# An antibody Fv against a bacterial DUF2087 domain

The surface covered by this antibody ran from the amino-terminal segment of a bacterial DUF2087 domain-containing protein, across a helical patch of phenylalanines and acidic residues, to short strands, a neighbouring loop and the carboxyl terminus. All structures and changes in binding were computed, and none was checked by experiment.

Target sequence: MPQLNLDDIPVAEQESILRAFFKEGPDGPLQSYPAQDKKKFVVLVQIAKMFELGTTYKALDVNLKIKSRFEDVATLRRDLIEFGLFERTPDGKEYRRLI

Starting Fv: VH: EVQLQQSGPELVKPGASVKVSCKASGYTFTDYLMYWVKQSHGKSLEWIGYIAPKKGVVSYNQKFKGKATLTVDKSSSTAFMHLNSLTSEDSAVYYCARSFFPSRTALAYWGQGTSVTVSS VL: DIVLTQSPASLAVSLGQRATISCKASQSLLAKSNNNLNWYQQKPGQPPKLLIYAASKLASAIPARFSGSGSGTDFTLNIHPVQEEDAATYYCQQSLQLPYTFGGGTKLEIK

Computed backbone of the complex, before any changes:
């Protein structure tokens, strides 16, 4: 499986991805969710910025924040974990932003 | 209970490579980052980097970029650290570690350590 | 990189007395109300053991004789009363920003 490292993605490419998927600006709605893992990663890093590092959030609070940016909350929430941006308790009730 | 079991000690020559393994049990492997830490004899600890197992997302301390490569095998719940082009400065005990939930990077779960000795 | 300076490098404390270990950061570790500083204990041949996180919070199953205090750049680990099993090296670690860094260690001896 190929590694994903944000440092290996040129800043110009990161900005191009963000412009393509956040057409109303990086703090606005996500227009669509990319199919490619590299593009997903860049988008998810931008989404994660809504959350404070090191703060524990209840699942409901995470859902509400994501809902303000994208309709498919479950997909983004799952991918935040899978891409290593968040971790969660075994019961799935609490989430924490890591990076 | 969370357990991290590391591979055994390595004695290698300068210029060689080594691959350290860290087998995890007692938790969902893909839900947590795996951190790697170096401790040279008689010295403090150095953070090497981490890997997010599900998608293979990595981050490295710049000091170890190019020296260390972190990978995982999700089917065996095992993390790996590959060290290349070894020199005597790479002789150390290497740990894998996982955070516990109340803290982002407070490392409560550690492997037993893998001693790597580079000798001519 | 954030530099953590521990003092003293070593100390000897009589059984039952107080051991005090200092960690000073090259920049503030306070983010809002969270002090991003952890303490570890390490005995020879063993991995580090987490004692304190967020400057002052006890990790699971750690005895109350361990306490942490401080904020910003100046942090202290206290052990009182010191027991035989507390002979070890103690490390502070910052978790504010990458790369995460450790102090140089303080060796505690009982006598």
């Amino acid at each position: 499986m190929p590694q994903l490292n944000l440092d290996d993605i040129p800043v110009a490419e990161q900005e191009s991805i963000l412009r393509a998927f956040f057409k109303e600006g990086p703090d606005g709605p996500l227009q669509s969710y990319p199919a490619q893992d590299k593009k997903k990663f860049v988008v998810l890093v931008q989404i994660a910025k809504m959350f404070e590092l090191g703060t524990t959030y209840k699942a409901l609070d995470v859902n509400l924040k994501i809902k303000s940016r994208f309709e498919d909350v479950a997909t983004l929430r799952r991918d935040l974990i899978e891409f290593g941006l968040f971790e969660r308790t075994p019961d799935g009730k609490e989430y924490r932003r890591l990076i | 209970e969370v357990q991290l079991q590391q591979s055994g000690p390595e004695l290698v020559k300068p210029g060689a490579s080594v691959k350290v393994s860290c087998k995890a049990s007692g938790y969902t492997f893909t839900d947590y980052l795996m951190y790697w830490v170096k401790q040279s004899h008689g010295k403090s600890l150095e953070w090497i980097g981490y890997i997010a197992p599900k998608k293979g997302v990595v981050s490295y301390n710049q000091k170890f970029k190019g020296k260390a490569t972190l990978t995982v095998d999700k089917s065996s719940s095992t993390a790996f650290m590959h060290l290349n082009s070894l020199t005597s400065e790479d002789s150390a005990v290497y740990y894998c570690a996982r955070s516990f939930f109340p803290s982002r990077t407070a490392l409560a779960y550690w492997g037993q350590g893998t001693s790597v000795t580079v000798s001519s | 990189d954030i530099v953590l300076t521990q003092s003293p490098a070593s100390l000897a404390v009589s059984l039952g007395q107080r051991a005090t270990i200092s960690c000073k950061a090259s920049q503030s570790l306070l983010a809002k109300s969270n002090n991003n500083l952890n303490w570890y204990q390490q005995k020879p041949g063993q991995p580090p053991k987490l004692l304190i996180y967020a400057a002052s919070k006890l990790a699971s199953a750690i005895p109350a004789r361990f306490s942490g205090s401080g904020s910003g750049t100046d942090f202290t680990l206290n052990i009182h009363p010191v027991q035989e099993e507390d002979a070890a090296t103690y490390y502070c670690q910052q978790s504010l920003q990458l790369p995460y860094t450790f102090g140089g260690g303080t060796k505690l001896e009982i006598k």

HC and LC denote the antibody's heavy and light chains, and numbering is sequential along each chain. Each round was compared with the parent sequence, the best design up to that point.

## HC CDR3 and the adjoining LC loops

In round 1, HC F101->L improved predicted target engagement. The phenylalanine had rested against target E87, R88 and T89, whereas the smaller leucine reached only T89. The contacts did not explain the gain, and the variant became the parent sequence.

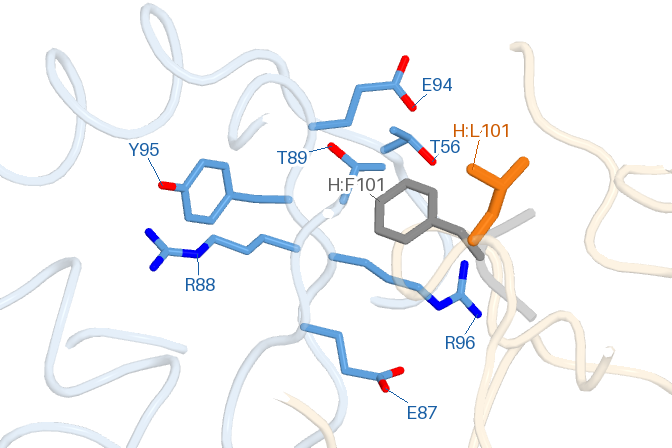
HC F101->L near target T56, E87, R88, T89, E94, Y95 and R96, with the old side chain gray, the new one orange and target residues blue. The close-ups each come from a single predicted structure, whose polar contacts are dashed; the text goes by what most predictions agree on, which may be fewer bonds.

Incorporating HC A108->S in round 2 raised the predicted affinity. Neither residue made lasting contact with the target, and elsewhere LC L98 lost touch with target I99. Any benefit of the added hydroxyl was presumably indirect, perhaps through the shape of CDR3. The mutation was carried forward.

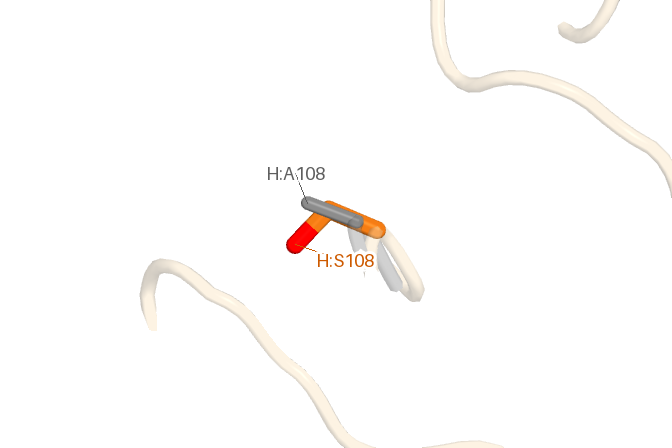
HC A108->S, with no target residue close enough to be drawn.

Round 3 assessed HC S99->H + LC A31->I + LC S95->M, which was predicted to fall far short of the parent sequence. HC S99 had hydrogen-bonded to target E87, LC A31 had lain against target G54, and the backbone of LC S95 had bonded to target R96. The variant could not be placed reliably on the target. Three small residues had grown at once, so crowding was plausible, but no single mutation could be blamed.

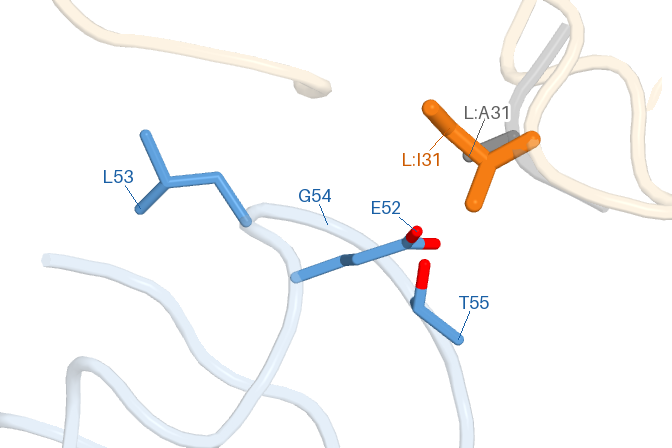
LC A31->I beside target E52, L53, G54 and T55.

## HC CDR2 and the phenylalanine patch

After HC V57->Y in round 4, the Fv was expected to bind far more loosely. Valine had nestled against target L4, F41 and F83. Tyrosine kept these partners and added target N5, G84 and I99, but HC L33 parted from target L98 and HC V58 from target N5. The patch apparently suited a compact hydrophobic group, with the larger ring displacing its neighbours.

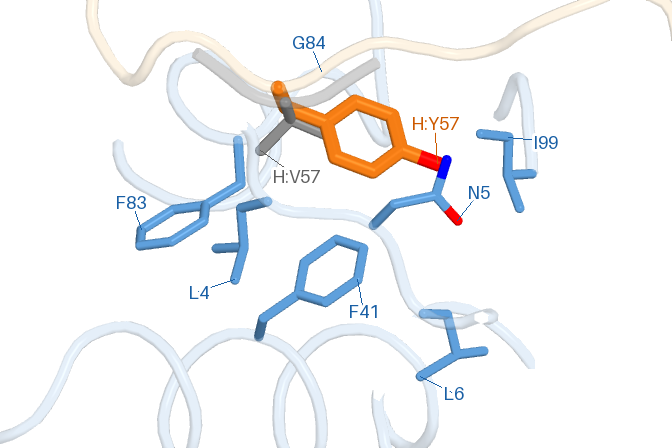
HC V57->Y among target L4, N5, L6, F41, F83, G84 and I99.

Round 5 flagged HC A52->V as a large predicted loss of affinity. Alanine had only grazed target E82, F83 and G84, while valine pressed against the latter two. HC L33 lost target E87, HC Y50 lost target L98, and LC N34 lost its hydrogen bond to the target G54 backbone. The branched side chain may have acted as a wedge, shifting the whole Fv.

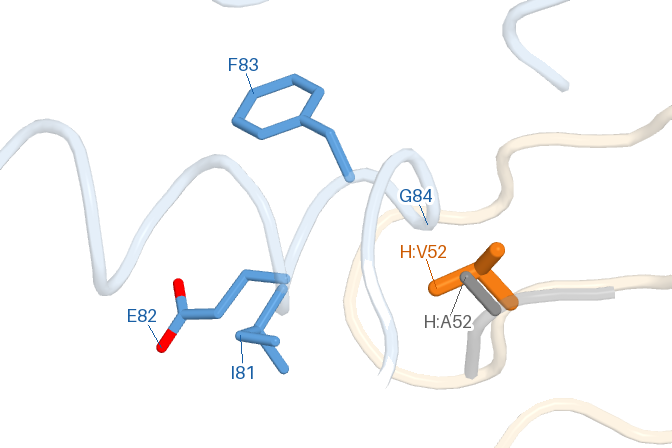
HC A52->V beside target I81, E82, F83 and G84.

With HC S59->F in round 6, predicted engagement was comparable to that of the parent sequence. Serine had just brushed target I99, whereas phenylalanine met target F41, G84, L85 and I99. The HC R104 backbone gained a hydrogen bond to target R96 and LC L98 regained target I99, while HC L33 lost target L98. There seemed to be room for a ring here, but it brought no net benefit and was not kept.

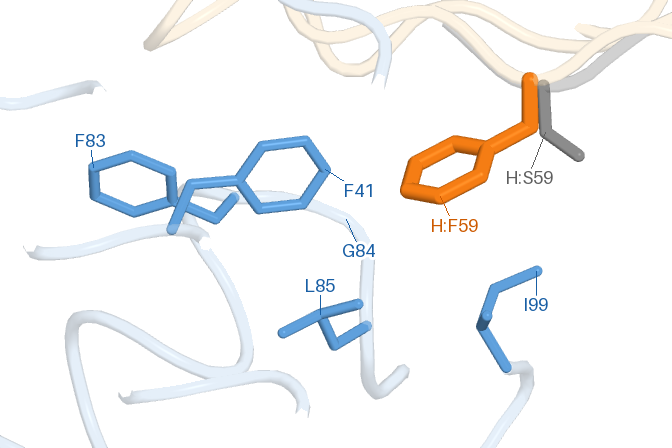
HC S59->F among target F41, F83, G84, L85 and I99.

## LC CDR1 and the amino-terminal segment

Introducing LC K32->F in round 7 sharply reduced the predicted affinity. Lysine had lain along target T55, and with phenylalanine no dependable binding arrangement emerged. A flexible, positive side chain may have suited this polar loop, which includes target E52, better than a rigid hydrophobic ring.

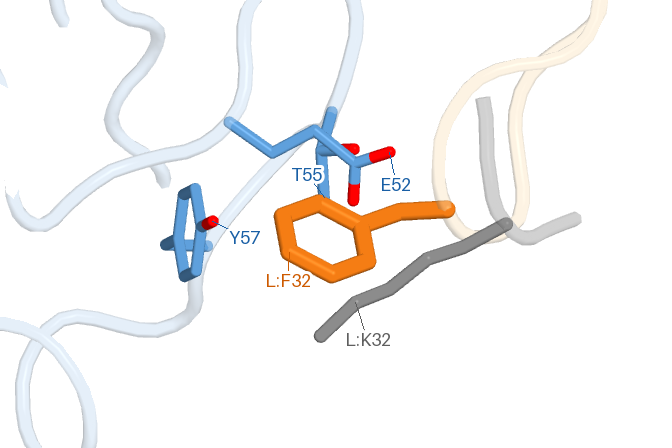
LC K32->F, with the variant laid onto the earlier design's pose, near target E52, T55 and Y57.

The round 8 variant, HC V58->Y + LC N36->T + LC L96->E, greatly underperformed the parent sequence in the prediction. HC Y58 preserved valine's backbone pairing with target L4 and added hydrogen bonds to target N5 and D8. On the other side, LC N36 had bonded to both the target G54 backbone and target R96, and threonine only skimmed R96. LC E96 also stayed at the fringe of that arginine, forming no salt bridge and giving up leucine's faint contact with target L53 and G54.

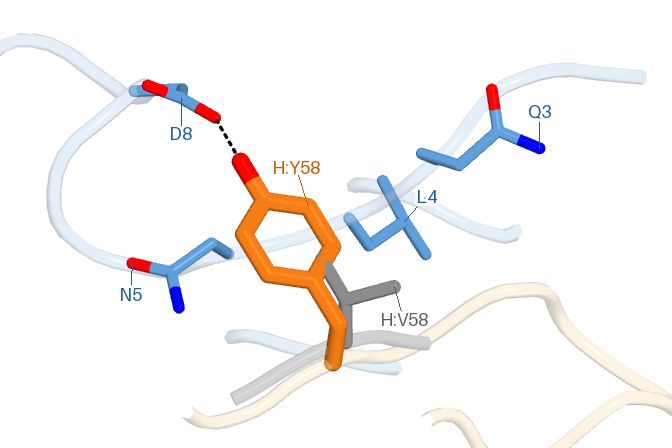
HC V58->Y, from the combined variant, beside target Q3, L4, N5 and D8.

After HC V58->Y alone in round 9, the Fv was predicted to bind more loosely. Valine had touched target Q3 and N5, and tyrosine again kept those contacts and added the same hydrogen bonds. The contacts left the loss unexplained, although exposed hydrogen bonds often gain little over bonds to water. The steeper fall in round 8 suggested that one or both LC mutations had done further harm.

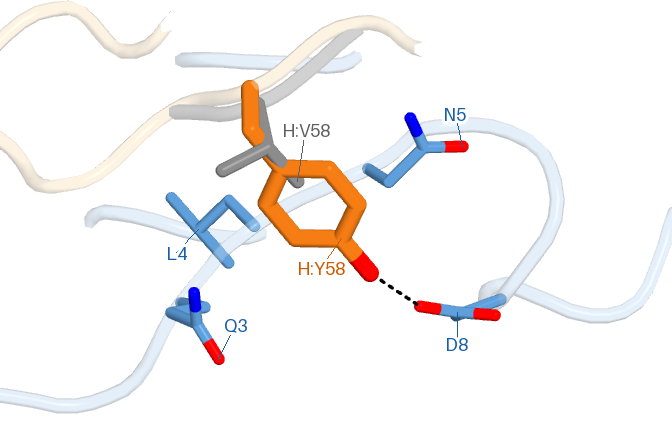
HC V58->Y, as a single mutation, beside target Q3, L4, N5 and D8.

## The target's strands and carboxyl terminus

Round 10 marked HC L33->I + HC R104->Y + LC N36->G as a large computed loss of affinity. HC I33 kept target E87 but exchanged target L98 for G84. HC Y104 traded arginine's hydrogen bond to target T56 for packing against target T56, T89 and R96. LC G36 lost asparagine's contacts, and LC A31 and N34 also let go of target G54. A loosened hold on that loop was one possible cause, though the mutations were not separated.

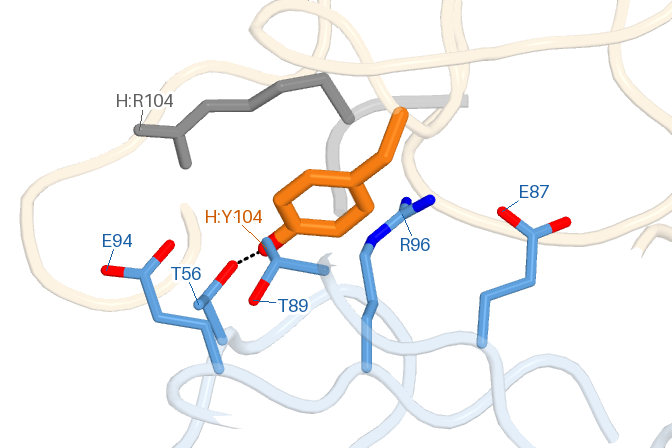
HC R104->Y, with the old binder laid onto the new pose, near target T56, E87, T89, E94 and R96.

The effect of HC Y50->W in round 11 was a steep drop in predicted engagement. Tyrosine had hydrogen-bonded to the target G84 backbone while resting on target L98 and I99. Tryptophan touched G84 and I99 but lost both the bond and L98, and a new bond from LC N34 to target T56 did not compensate. The site appeared to need the tyrosine's size and hydroxyl, which a different aromatic ring could not supply.

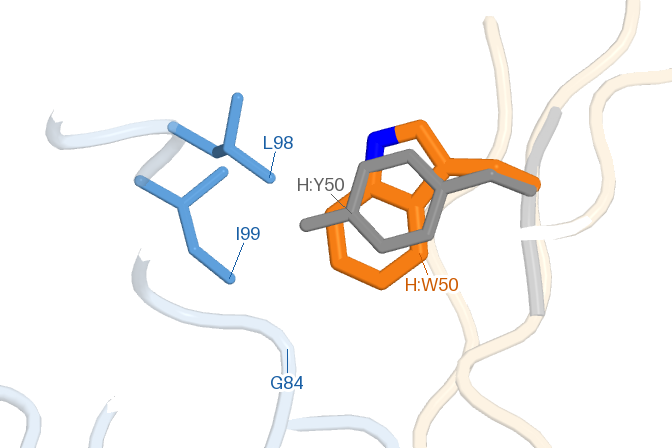
HC Y50->W beside target G84, L98 and I99.

Incorporating HC F100->Y + HC L101->F + HC L107->I in round 12 boosted the predicted affinity. In the parent sequence, none of these positions had held a persistent target contact. The restored HC F101 now lay against target T56, E87, R88, T89, E94, Y95 and R96, while HC Y100 lightly touched E87 and HC I107 remained clear of the target. LC L98 regained target I99, and LC N36 lost its bond to target R96.

Since leucine had been favored in round 1, the value of HC F101 probably depended on its surroundings. The changes at HC 100, 107 and 108 may have seated the ring differently, but no mutation could take sole credit. This variant became the parent sequence.

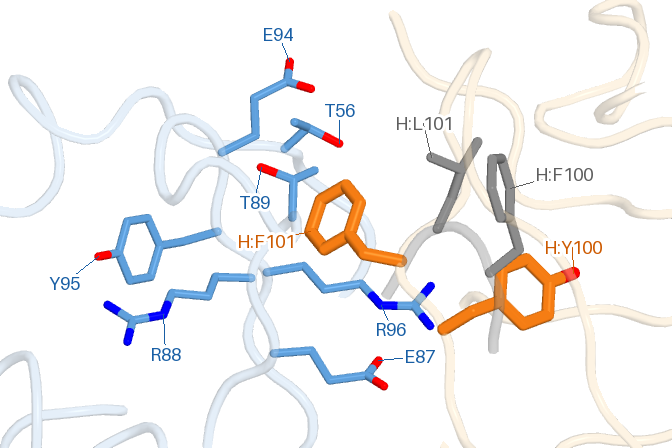
HC L101->F and HC F100->Y near target T56, E87, R88, T89, E94, Y95 and R96.

Round 13 tested HC F101->R, which was computed to perform far below the parent sequence. Arginine retained none of the ring's contacts, and bonds gained from HC Y35 to target E87 and from LC N36 to target R96 did not offset this. Although lined with charged residues, the site seemed to prefer a hydrophobic group lying against their aliphatic stems. Target R88 and R96 may also have repelled another positive charge.

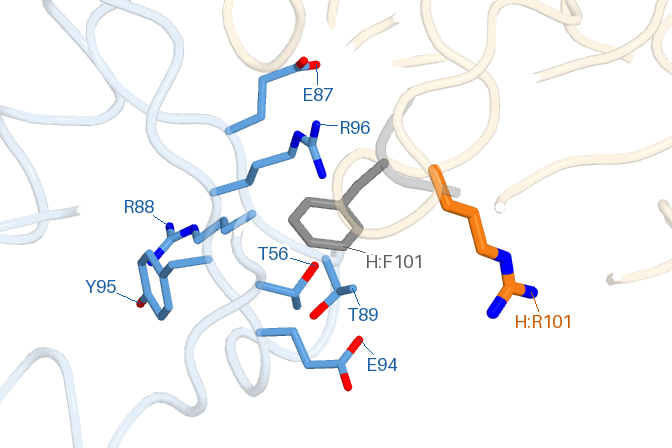
HC F101->R near target T56, E87, R88, T89, E94, Y95 and R96.

Following HC S103->Y in round 14, the Fv was expected to bind less tightly. Serine had glanced off target T89, and tyrosine found no stable partner. The same bonds to target E87 and R96 appeared as in round 13. The contacts gave no clear reason for the loss, and the mutation was dropped.

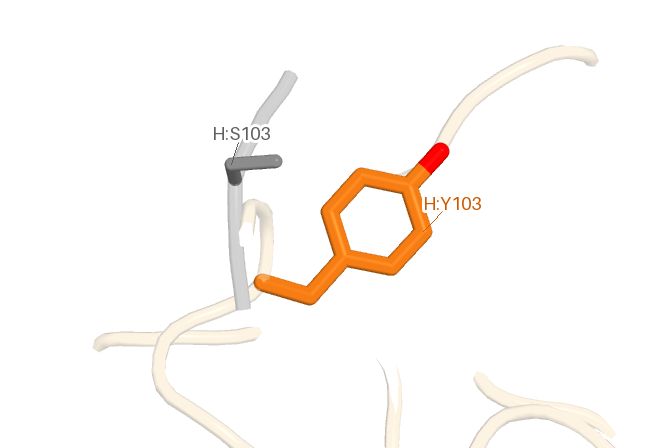
HC S103->Y, with the old binder laid onto the new pose and no target residue close enough to be drawn.

## Around target G54 and R96

Round 15 flagged HC Y35->I + LC A31->Q + LC S95->D as a large predicted loss. LC Q31 kept alanine's contact with target G54, reached T55 and hydrogen-bonded to E52. LC D95 turned a faint contact with target R96 into a salt bridge and a backbone hydrogen bond. However, HC I35 lost tyrosine's light touch on target E87 and L98, and HC Y50 also lost target L98. The new polar pairs may not have repaid the disturbed packing, but the cause was not isolated.

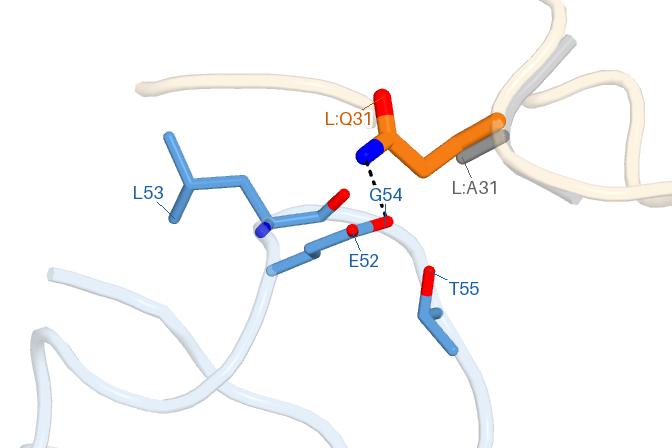
LC A31->Q beside target E52, L53, G54 and T55.

In round 16, HC G56->K + LC N36->D + LC L98->Y greatly reduced predicted engagement. HC K56 kept glycine's backbone pairing with target L4 and reached target M1 and Q3, while LC Y98 touched target I99 as leucine had. LC D36 formed a salt bridge with target R96 but gave up the bond to the target G54 backbone, as did LC N34. HC Y50 lost target L98, and HC F101 lost target T56. Aspartate lacks asparagine's side-chain hydrogen-bond donor, which may have mattered, though the other mutations could also have contributed.

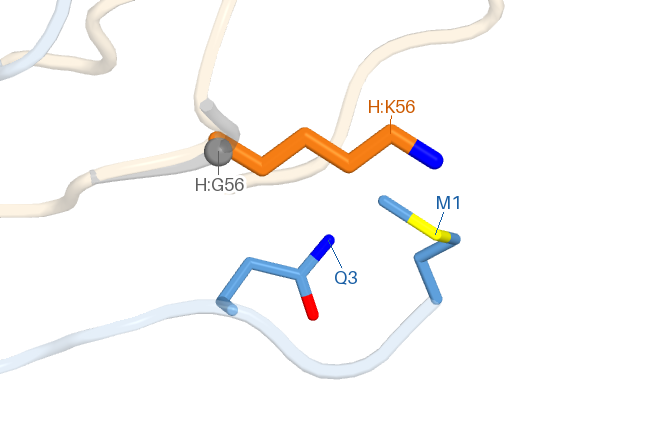
HC G56->K beside target M1 and Q3.

## What the target wanted from a binder

The best design came from round 12 and was predicted to bind far better than the starting Fv, with a confidently modelled interface. It differed from the start by HC F100->Y + HC L107->I + HC A108->S, none of which made substantial target contact.

Final Fv: VH: EVQLQQSGPELVKPGASVKVSCKASGYTFTDYLMYWVKQSHGKSLEWIGYIAPKKGVVSYNQKFKGKATLTVDKSSSTAFMHLNSLTSEDSAVYYCARSYFPSRTAISYWGQGTSVTVSS VL: DIVLTQSPASLAVSLGQRATISCKASQSLLAKSNNNLNWYQQKPGQPPKLLIYAASKLASAIPARFSGSGSGTDFTLNIHPVQEEDAATYYCQQSLQLPYTFGGGTKLEIK

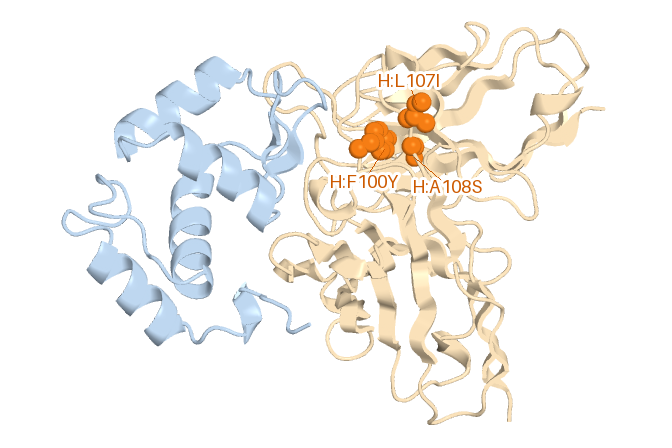
The whole final complex, with the target pale blue, the binder pale orange and side chains that differ from the start as orange spheres.

In HC CDR2, the predictions favored backbone pairing of G56 and V58 with target L4, a compact hydrophobic V57 against target L4, F41 and F83, a small A52, and a tyrosine at 50 bonded to target G84. Salt bridges from HC K55 to target D37 and from HC K65 to target D7 were present but untested.

At the strands, the favored arrangement was HC S99 bonded to target E87 and a hydrophobic residue at HC 101, phenylalanine in the final loop. At target G54 and T55, it was a small LC A31, a lysine at LC 32, and LC N34 and N36 bonded to the G54 backbone. Of these LC positions, only 32 was changed alone.

The predictions argued against extra bulk at HC 50, 52, 57, 58 and 103, arginine at HC 101 and phenylalanine at LC 32. Variants that replaced LC N36 or formed a salt bridge with target R96 also fared poorly, though always with other mutations present. Added contacts were an unreliable guide, and the predicted gains all came from modest changes in HC CDR3 that left the main anchors in place.